Side-chain substitutions in a nanobody designed against IscA

A lone phenylalanine is the only aromatic residue in the site studied on IscA, an iron-binding Fe-S cluster assembly protein from Hamadaea. It sits on a strand, in a largely aliphatic surface bordered by a helix and loops. All structures and binding changes described here were computed, and none was checked by experiment.

Target sequence: MLAVTERAADAIRALTDAPQIPDGSGLRISSGEGAGTLQLSLVAAPADGDQILSSGDALLFLDSDATLLLDEKMIDATMTDGGEIQFVLADQELDR

Starting nanobody (VHH) sequence: EVQLVESGGGLVQAGGSLRLSCVASGITKPPSLMAWYRQPPGNERDWVATIFGRIIGYADSVKGRFTVSRDNAKNTLYLQMNSLEPEDTATYYCWDSRYKIWGQGTLVTVSS

Computed backbone of the complex, before any changes:
């Protein structure tokens, strides 16, 4: 299961804190154009069959490909000095 | 002072296309989350599209027909609107999350 850090949850909340954005909006991770690639989007609701993850009121949706690829991964976010948000994925180190 | 100015609206036939621009002036910080909204005549302002870095979102009613994009060098937000329908008639506004400000809007009228 994908782990969500508090920084990532805060970032998701920031994306959905716009005026009149639909309730239940969240960050969706889905398969991208190439094999093994993923894309991030802001969506108003999960698609049928998505895995739904929550951290407080922050919502994250994974399609079936993302669910498999992100098992035992972590999503984090960093913020630049100007307030730009970047989401990053991390693995466990092999030398554990 | 930060200001947002929309342009590109006008009258267009159903099935047609328009490209809206929103020029931000007075910006001294890196790009923030920006969005397009629309207000149909006599109705509330509705969310249309959001862009922040590589993250983009669309309202279901416009997905597949509208494309939001951004030129950070020009501080300009774009909305490419294709396959326009009369229901798309509205005043379109851009919004900036950092400054919590709106533009004055640009009117789009789609005739049948």

Residues are numbered sequentially along each chain, without an antibody numbering scheme. Each variant carried one substitution in the binder and was compared with the running best, initially the starting design.

(1) Trp95Phe altered a CDR3 residue that lay against the target's Ala18 and Pro19. Predicted binding was greatly reduced, and no reliable complex emerged. Proline packs well on aromatic faces, and the smaller ring may have covered too little of this loop.

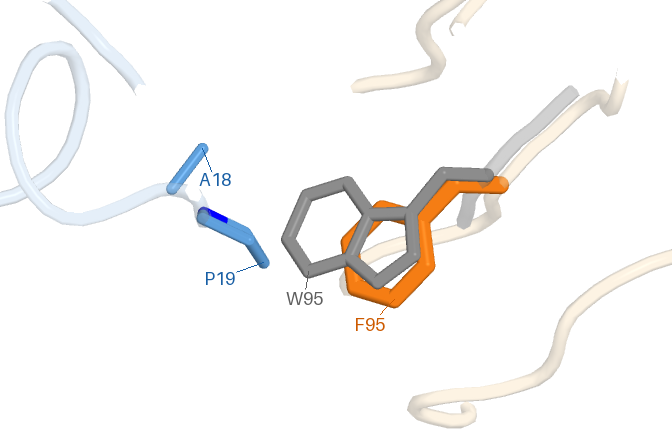
Trp95Phe beside Ala18 and Pro19, with the old side chain gray, the new one orange and target residues blue. These views use one predicted model apiece and draw its polar contacts as dashes; a bond that most other predictions lack is treated as absent in the text.

(2) Ile56Leu changed a CDR2 residue whose backbone hydrogen-bonded to that of target Leu42. Predicted binding was essentially unchanged, and the variant was not kept. The bond persisted, as suits a contact made by the main chain.

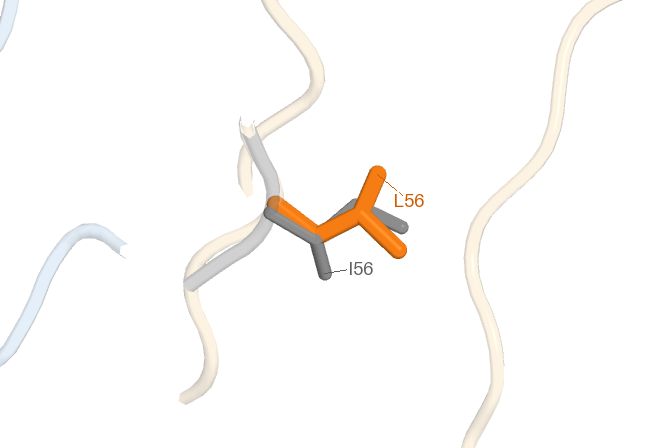
Ile56Leu, with no target residue near enough to be drawn.

(3) Gly57Val added a branched side chain where CDR2 only grazed target Leu42. The variant was predicted to bind far more weakly and could not be placed with confidence. Added bulk may have disturbed the neighbouring backbone pairing.

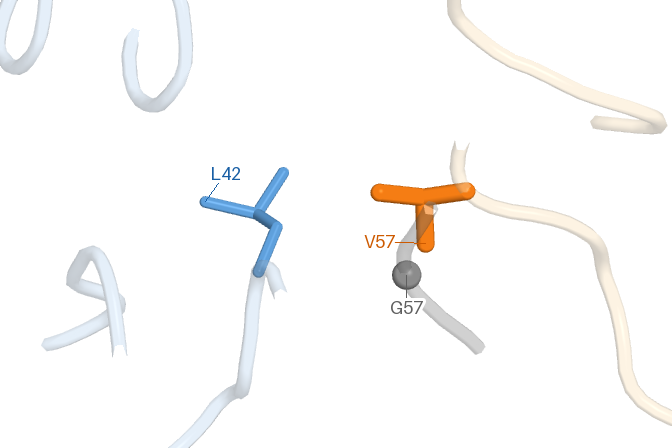
Gly57Val beside target Leu42.

(4) Gly57Ile put a longer branched residue at the same light contact with target Leu42. It scored far below the running best in the prediction. Again no dependable binding mode was found, suggesting that extra hydrophobic surface could not offset crowding.

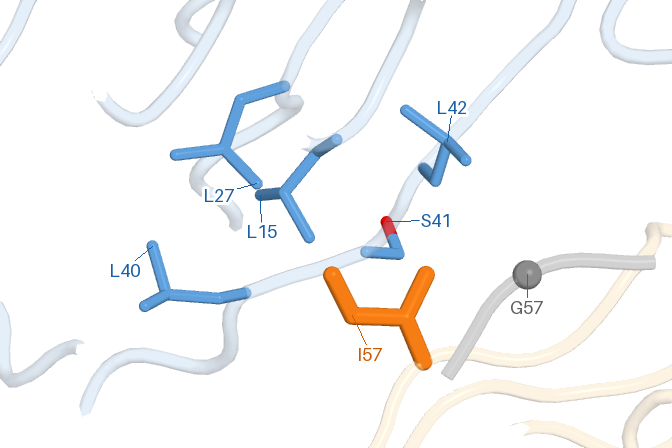
Gly57Ile with target Leu15, Leu27, Leu40, Ser41 and Leu42.

(5) Phe52Trp enlarged a CDR2 ring that touched the target's Leu15, Glu84 and Ile85. The variant was predicted to bind more tightly and became the running best. Tryptophan kept Leu15 and Ile85, gave up Glu84 and reached Ala11 and Ala14. Those small helix residues probably left a shallow surface that the broader indole covered better.

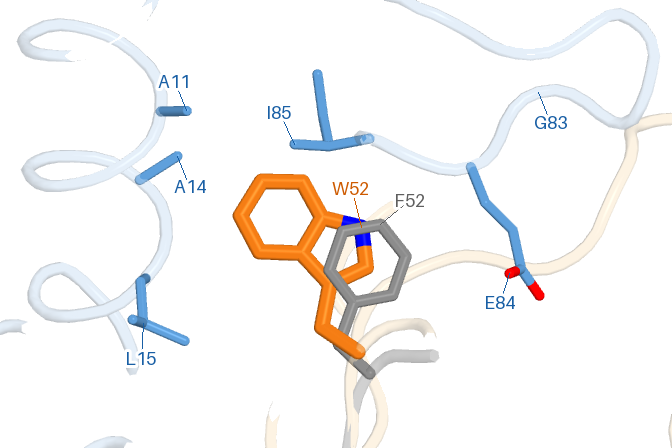
Phe52Trp with target Ala11, Ala14, Leu15, Gly83, Glu84 and Ile85.

(6) Arg98Lys exchanged basic residues in CDR3. The arginine had initially hydrogen-bonded to the backbone of target Gly82, but by now only brushed Gly83. The substitution was predicted to be harmless and was not adopted. Lysine made no persistent target contact, so the arginine had apparently been contributing little.

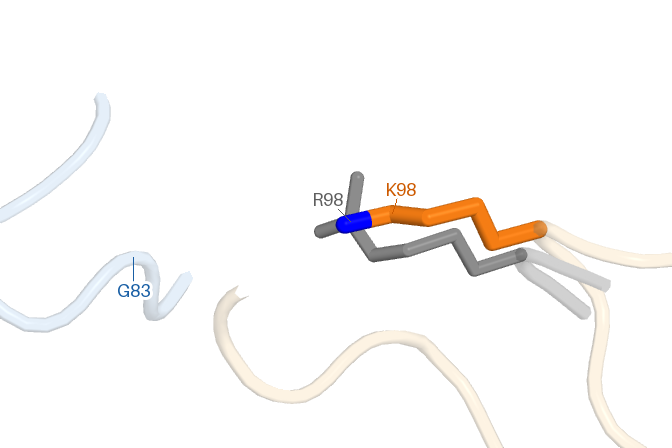
Arg98Lys near target Gly83.

(7) Trp52Ile replaced the indole resting on target Ala11, Ala14, Leu15 and Ile85 with an aliphatic group. Predicted binding fell sharply. Isoleucine retained only Leu15 and Ile85, and the binder's framework Trp47 lost its packing on target Leu42. Hydrophobicity without the ring's reach seemed insufficient.

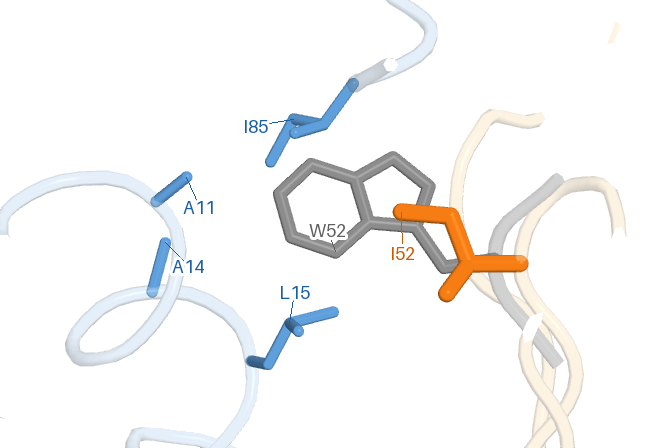
Trp52Ile with target Ala11, Ala14, Leu15 and Ile85.

(8) Trp52Glu introduced a negative charge against the same four nonpolar residues. It was predicted to be very harmful, and no trustworthy complex was obtained. Besides removing the ring, it probably imposed the cost of burying a carboxylate close to the target's own Glu84.

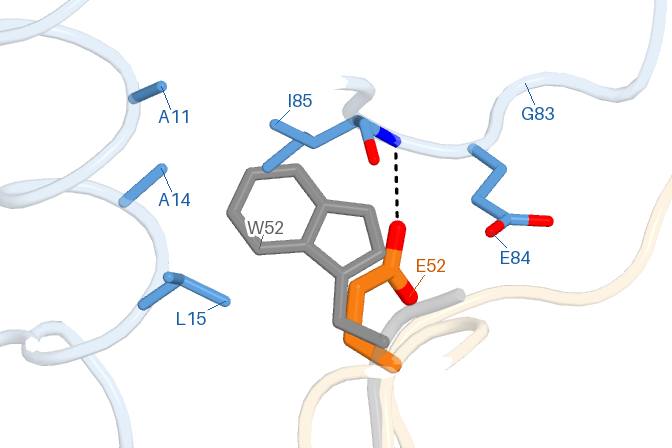
Trp52Glu with target Ala11, Ala14, Leu15, Gly83, Glu84 and Ile85.

(9) Ile55Val trimmed one carbon from a CDR2 residue nestled against target Leu15, Leu27, Ser41 and Phe87. Predicted binding was improved, and Val55 joined Trp52 in the running best. Valine kept all four partners and added Leu40, suggesting that the shorter branch seated more comfortably in this hydrophobic pocket.

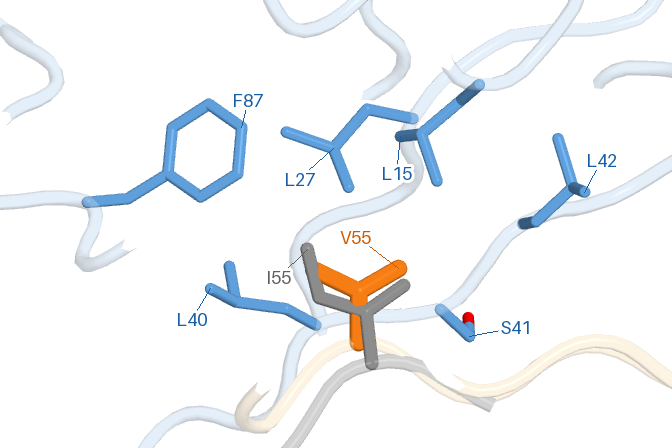
Ile55Val among target Leu15, Leu27, Leu40, Ser41, Leu42 and Phe87.

(10) Ser97Arg lengthened a CDR3 residue that had no lasting contact with the target. The variant scored level with the running best in the prediction and was set aside. Arg97 touched target Ala14, and the binder's Arg70 gained a salt bridge to target Glu84. Such contacts may have been too exposed to water to add much.

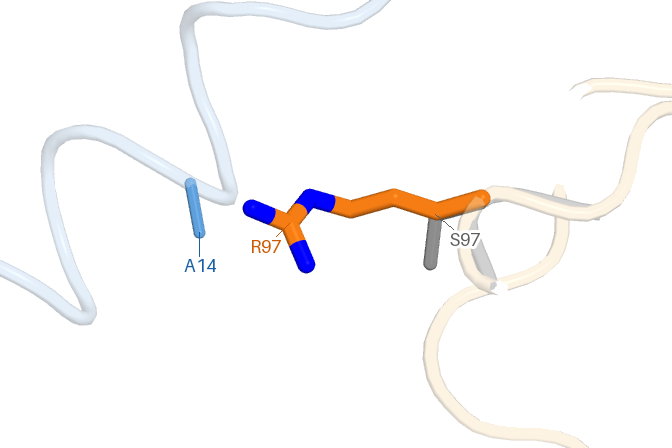
Ser97Arg beside target Ala14.

(11) Gly57Ala added just a methyl group to the glycine skimming target Leu42. The variant was predicted to bind much more weakly, with no convincing placement on the target. Since even alanine was poorly tolerated, the position seemed to lack room or to need a backbone shape favored by glycine.

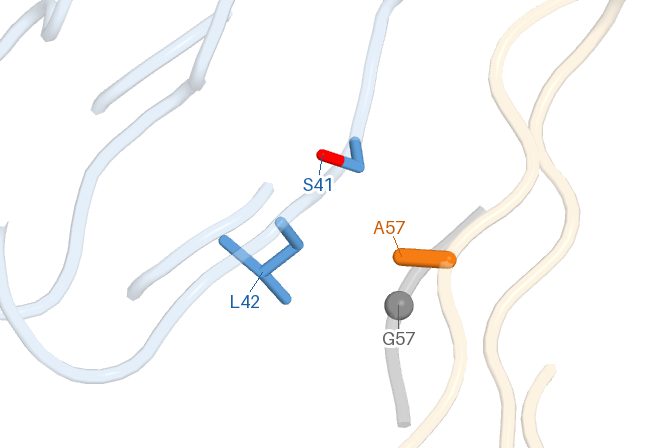
Gly57Ala beside target Ser41 and Leu42.

(12) Pro31Gly removed a CDR1 proline that made no stable target contact. It was predicted to be helpful and was carried forward with Trp52 and Val55. The binder's Gly31 and Ser32 formed backbone hydrogen bonds with target Glu84 and Gly82, respectively, while its Lys29 packed against target Asp81 and formed a salt bridge with it. Binder Pro30 lost its packing on Gly82, and binder Asn72 its hydrogen bond to Glu84. Proline restricts the backbone and lacks an amide hydrogen, so its removal probably let CDR1 settle along the target.

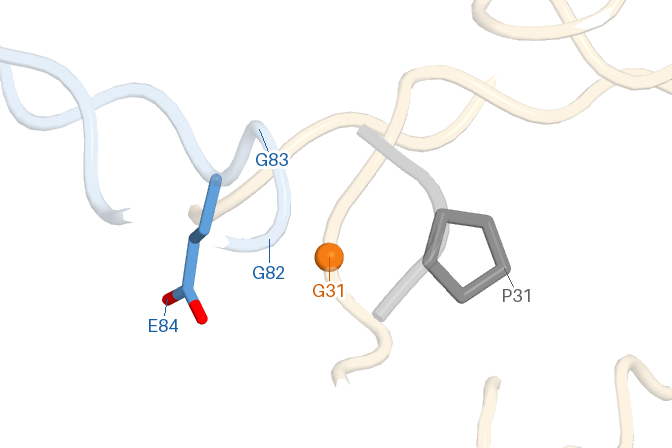
Pro31Gly with target Gly82, Gly83 and Glu84, the old binder laid onto the new pose.

(13) Trp52Phe restored the original ring. The tryptophan by now packed on target Ala11, Ala14, Leu15, Met79 and Ile85 and hydrogen-bonded to the Gly83 backbone. Predicted binding was much reduced. Phenylalanine held only Ala11, Leu15 and Ile85. The binder's Lys29 lost Asp81 and its Gly31 lost the bond to Glu84, although Asn72 regained its own. The indole's size and NH donor may therefore also have steadied CDR1.

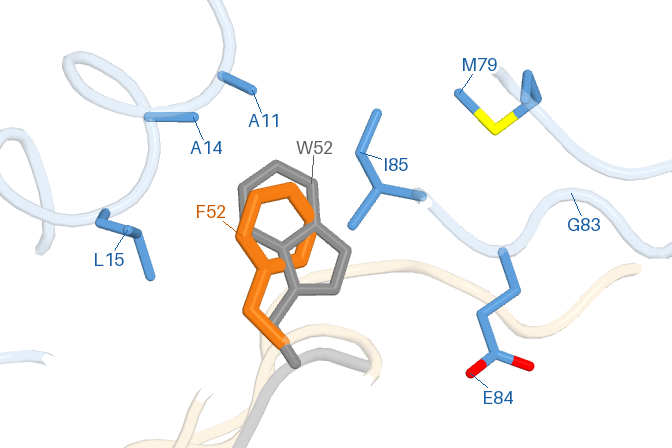
Trp52Phe with target Ala11, Ala14, Leu15, Met79, Gly83, Glu84 and Ile85.

(14) Gly31Lys placed a positive side chain on the residue whose backbone paired with target Glu84. Predicted binding was about the same, and glycine stayed. Lys31 packed on Glu84, made a salt bridge with it and bonded to the Gly82 backbone. Binder Lys29 traded its salt bridge and packing with Asp81 for a hydrogen bond to that residue's backbone, and joined Pro30 in touching Gly82, while Ser32 lost its bond there. These exchanges seemed to cancel, implying that the earlier gain came from removing proline more than from glycine itself.

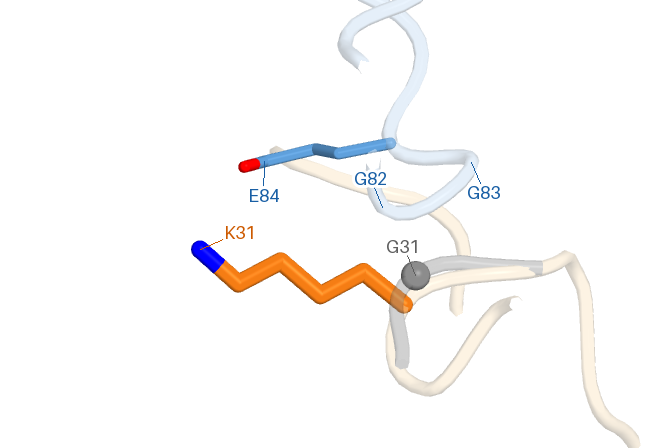
Gly31Lys with target Gly82, Gly83 and Glu84.

(15) Ile56Phe put an aromatic ring on the residue paired through its backbone with target Leu42. The prediction showed no real change in binding, and isoleucine was retained. The hydrogen bond survived and the ring found no partner, consistent with a side chain facing away from the target.

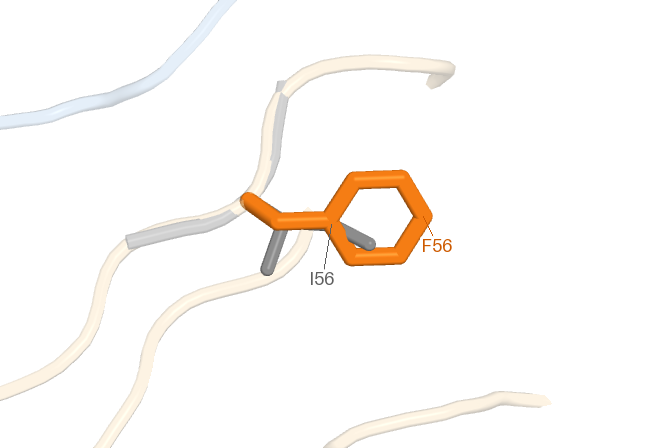
Ile56Phe, with no target residue close enough to appear.

(16) Leu33Trp enlarged a CDR1 residue that leaned on target Leu15. The variant scored far below the running best in predicted binding. Tryptophan touched Ala18 instead, and the contacts of binder Lys29 with Asp81 and of Gly31 with Glu84 disappeared. The ring was probably too large for leucine's place and displaced the loop.

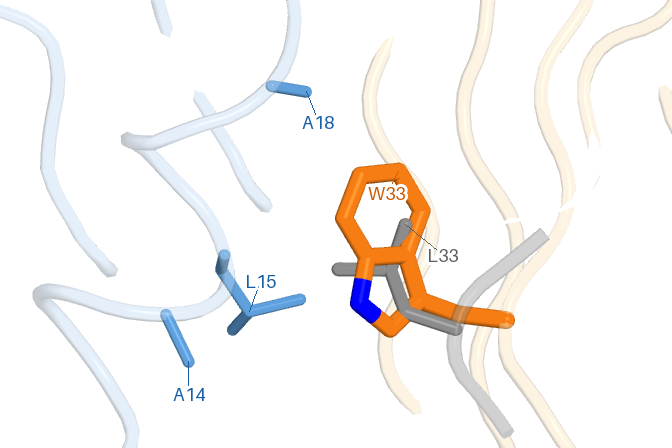
Leu33Trp with target Ala14, Leu15 and Ala18.

(17) Gly57Leu tested a side chain branched farther from the backbone at the glancing contact with target Leu42. It was predicted to be strongly harmful. Leucine packed on target Leu15, Leu27, Leu40 and Ser41, but binder Lys29 and Gly31 lost their links to Asp81 and Glu84. Its partners were those of Val55 in the running best, suggesting that the binder had shifted to accommodate it.

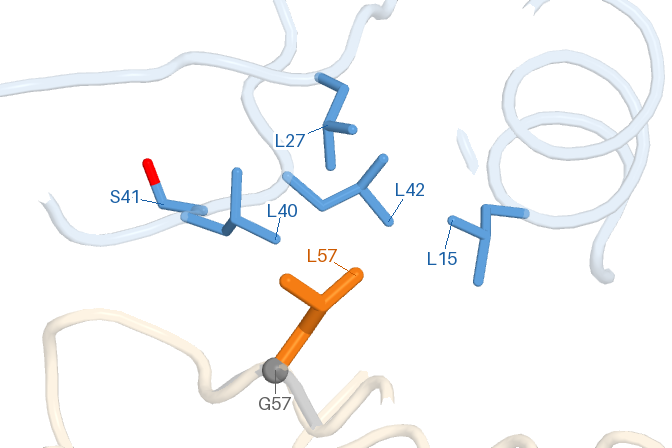
Gly57Leu with target Leu15, Leu27, Leu40, Ser41 and Leu42, the old binder laid onto the new pose.

(18) Gly57Val revisited the glycine bordering target Leu42, now alongside Gly31, Trp52 and Val55. Predicted binding dropped steeply, and once more the complex could not be modelled reliably. The changes elsewhere had apparently not relaxed the constraint here.

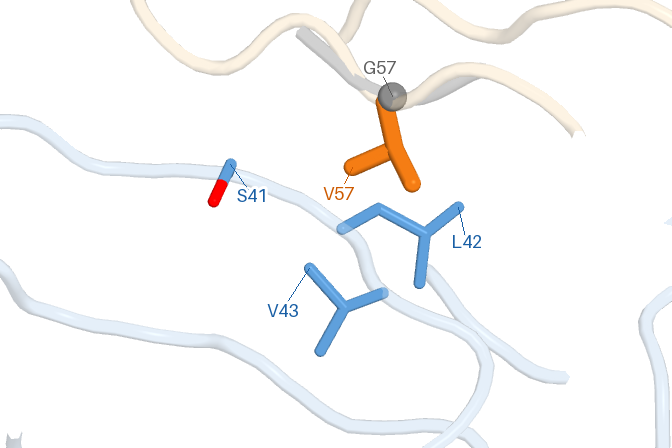
Gly57Val with target Ser41, Leu42 and Val43, the variant laid onto the earlier design's pose.

(19) Val55Pro introduced a ring at the residue packed against target Leu15, Leu27, Leu40, Ser41 and Phe87. The variant was predicted to bind far more weakly. Proline kept every partner except Ser41, and binder Trp52 lost target Ala11. These modest losses did not fully explain the drop, and proline may also have strained CDR2.

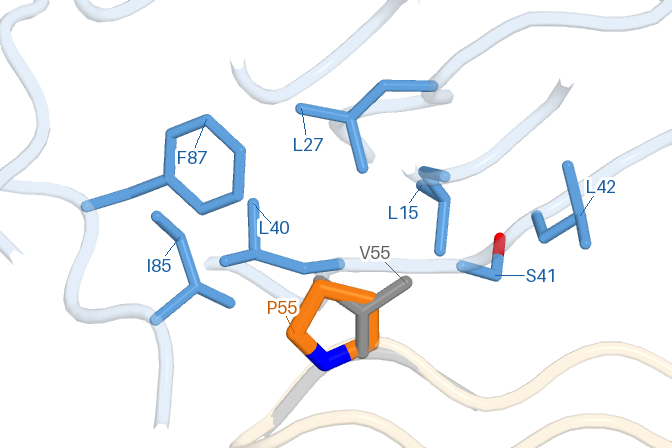
Val55Pro among target Leu15, Leu27, Leu40, Ser41, Leu42, Ile85 and Phe87.

The best design overall was variant 12, carrying Pro31Gly + Phe52Trp + Ile55Val. It was predicted to bind far more tightly than the starting nanobody, and its interface was modelled with confidence.

Final sequence: EVQLVESGGGLVQAGGSLRLSCVASGITKPGSLMAWYRQPPGNERDWVATIWGRVIGYADSVKGRFTVSRDNAKNTLYLQMNSLEPEDTATYYCWDSRYKIWGQGTLVTVSS

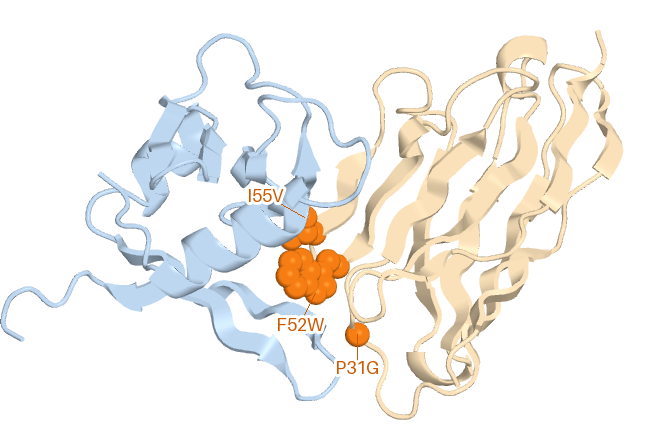
The final complex, with the target pale blue, the binder pale orange and side chains that differ from the start as orange spheres.

For this target, the predictions favored closely fitted hydrophobic packing around Leu15, flanked by backbone hydrogen bonds. Binder position 52 was best served by tryptophan, spanning the helix, Met79 and Ile85 and bonding to Gly83. Position 55 favored compact valine in the pocket containing Phe87, and position 33 favored leucine over tryptophan. The binder's Trp95 covered target Ala18 and Pro19, supported by framework Tyr37, Trp47 and Trp102 along the same loop, although those three were never varied.

At the margins, the predictions favored glycine at binder position 57, next to the backbone bond from position 56 to target Leu42. Position 31 accepted glycine or lysine, either of which let CDR1 hydrogen-bond to the target's Gly82 to Glu84 segment. Positions 56, 97 and 98 tolerated the substitutions tried, and new salt bridges brought no clear predicted gain. The predictions argued against any side chain at 57, smaller or acidic residues at 52, proline at 31 or 55, a bulky ring at 33 and a smaller ring at 95.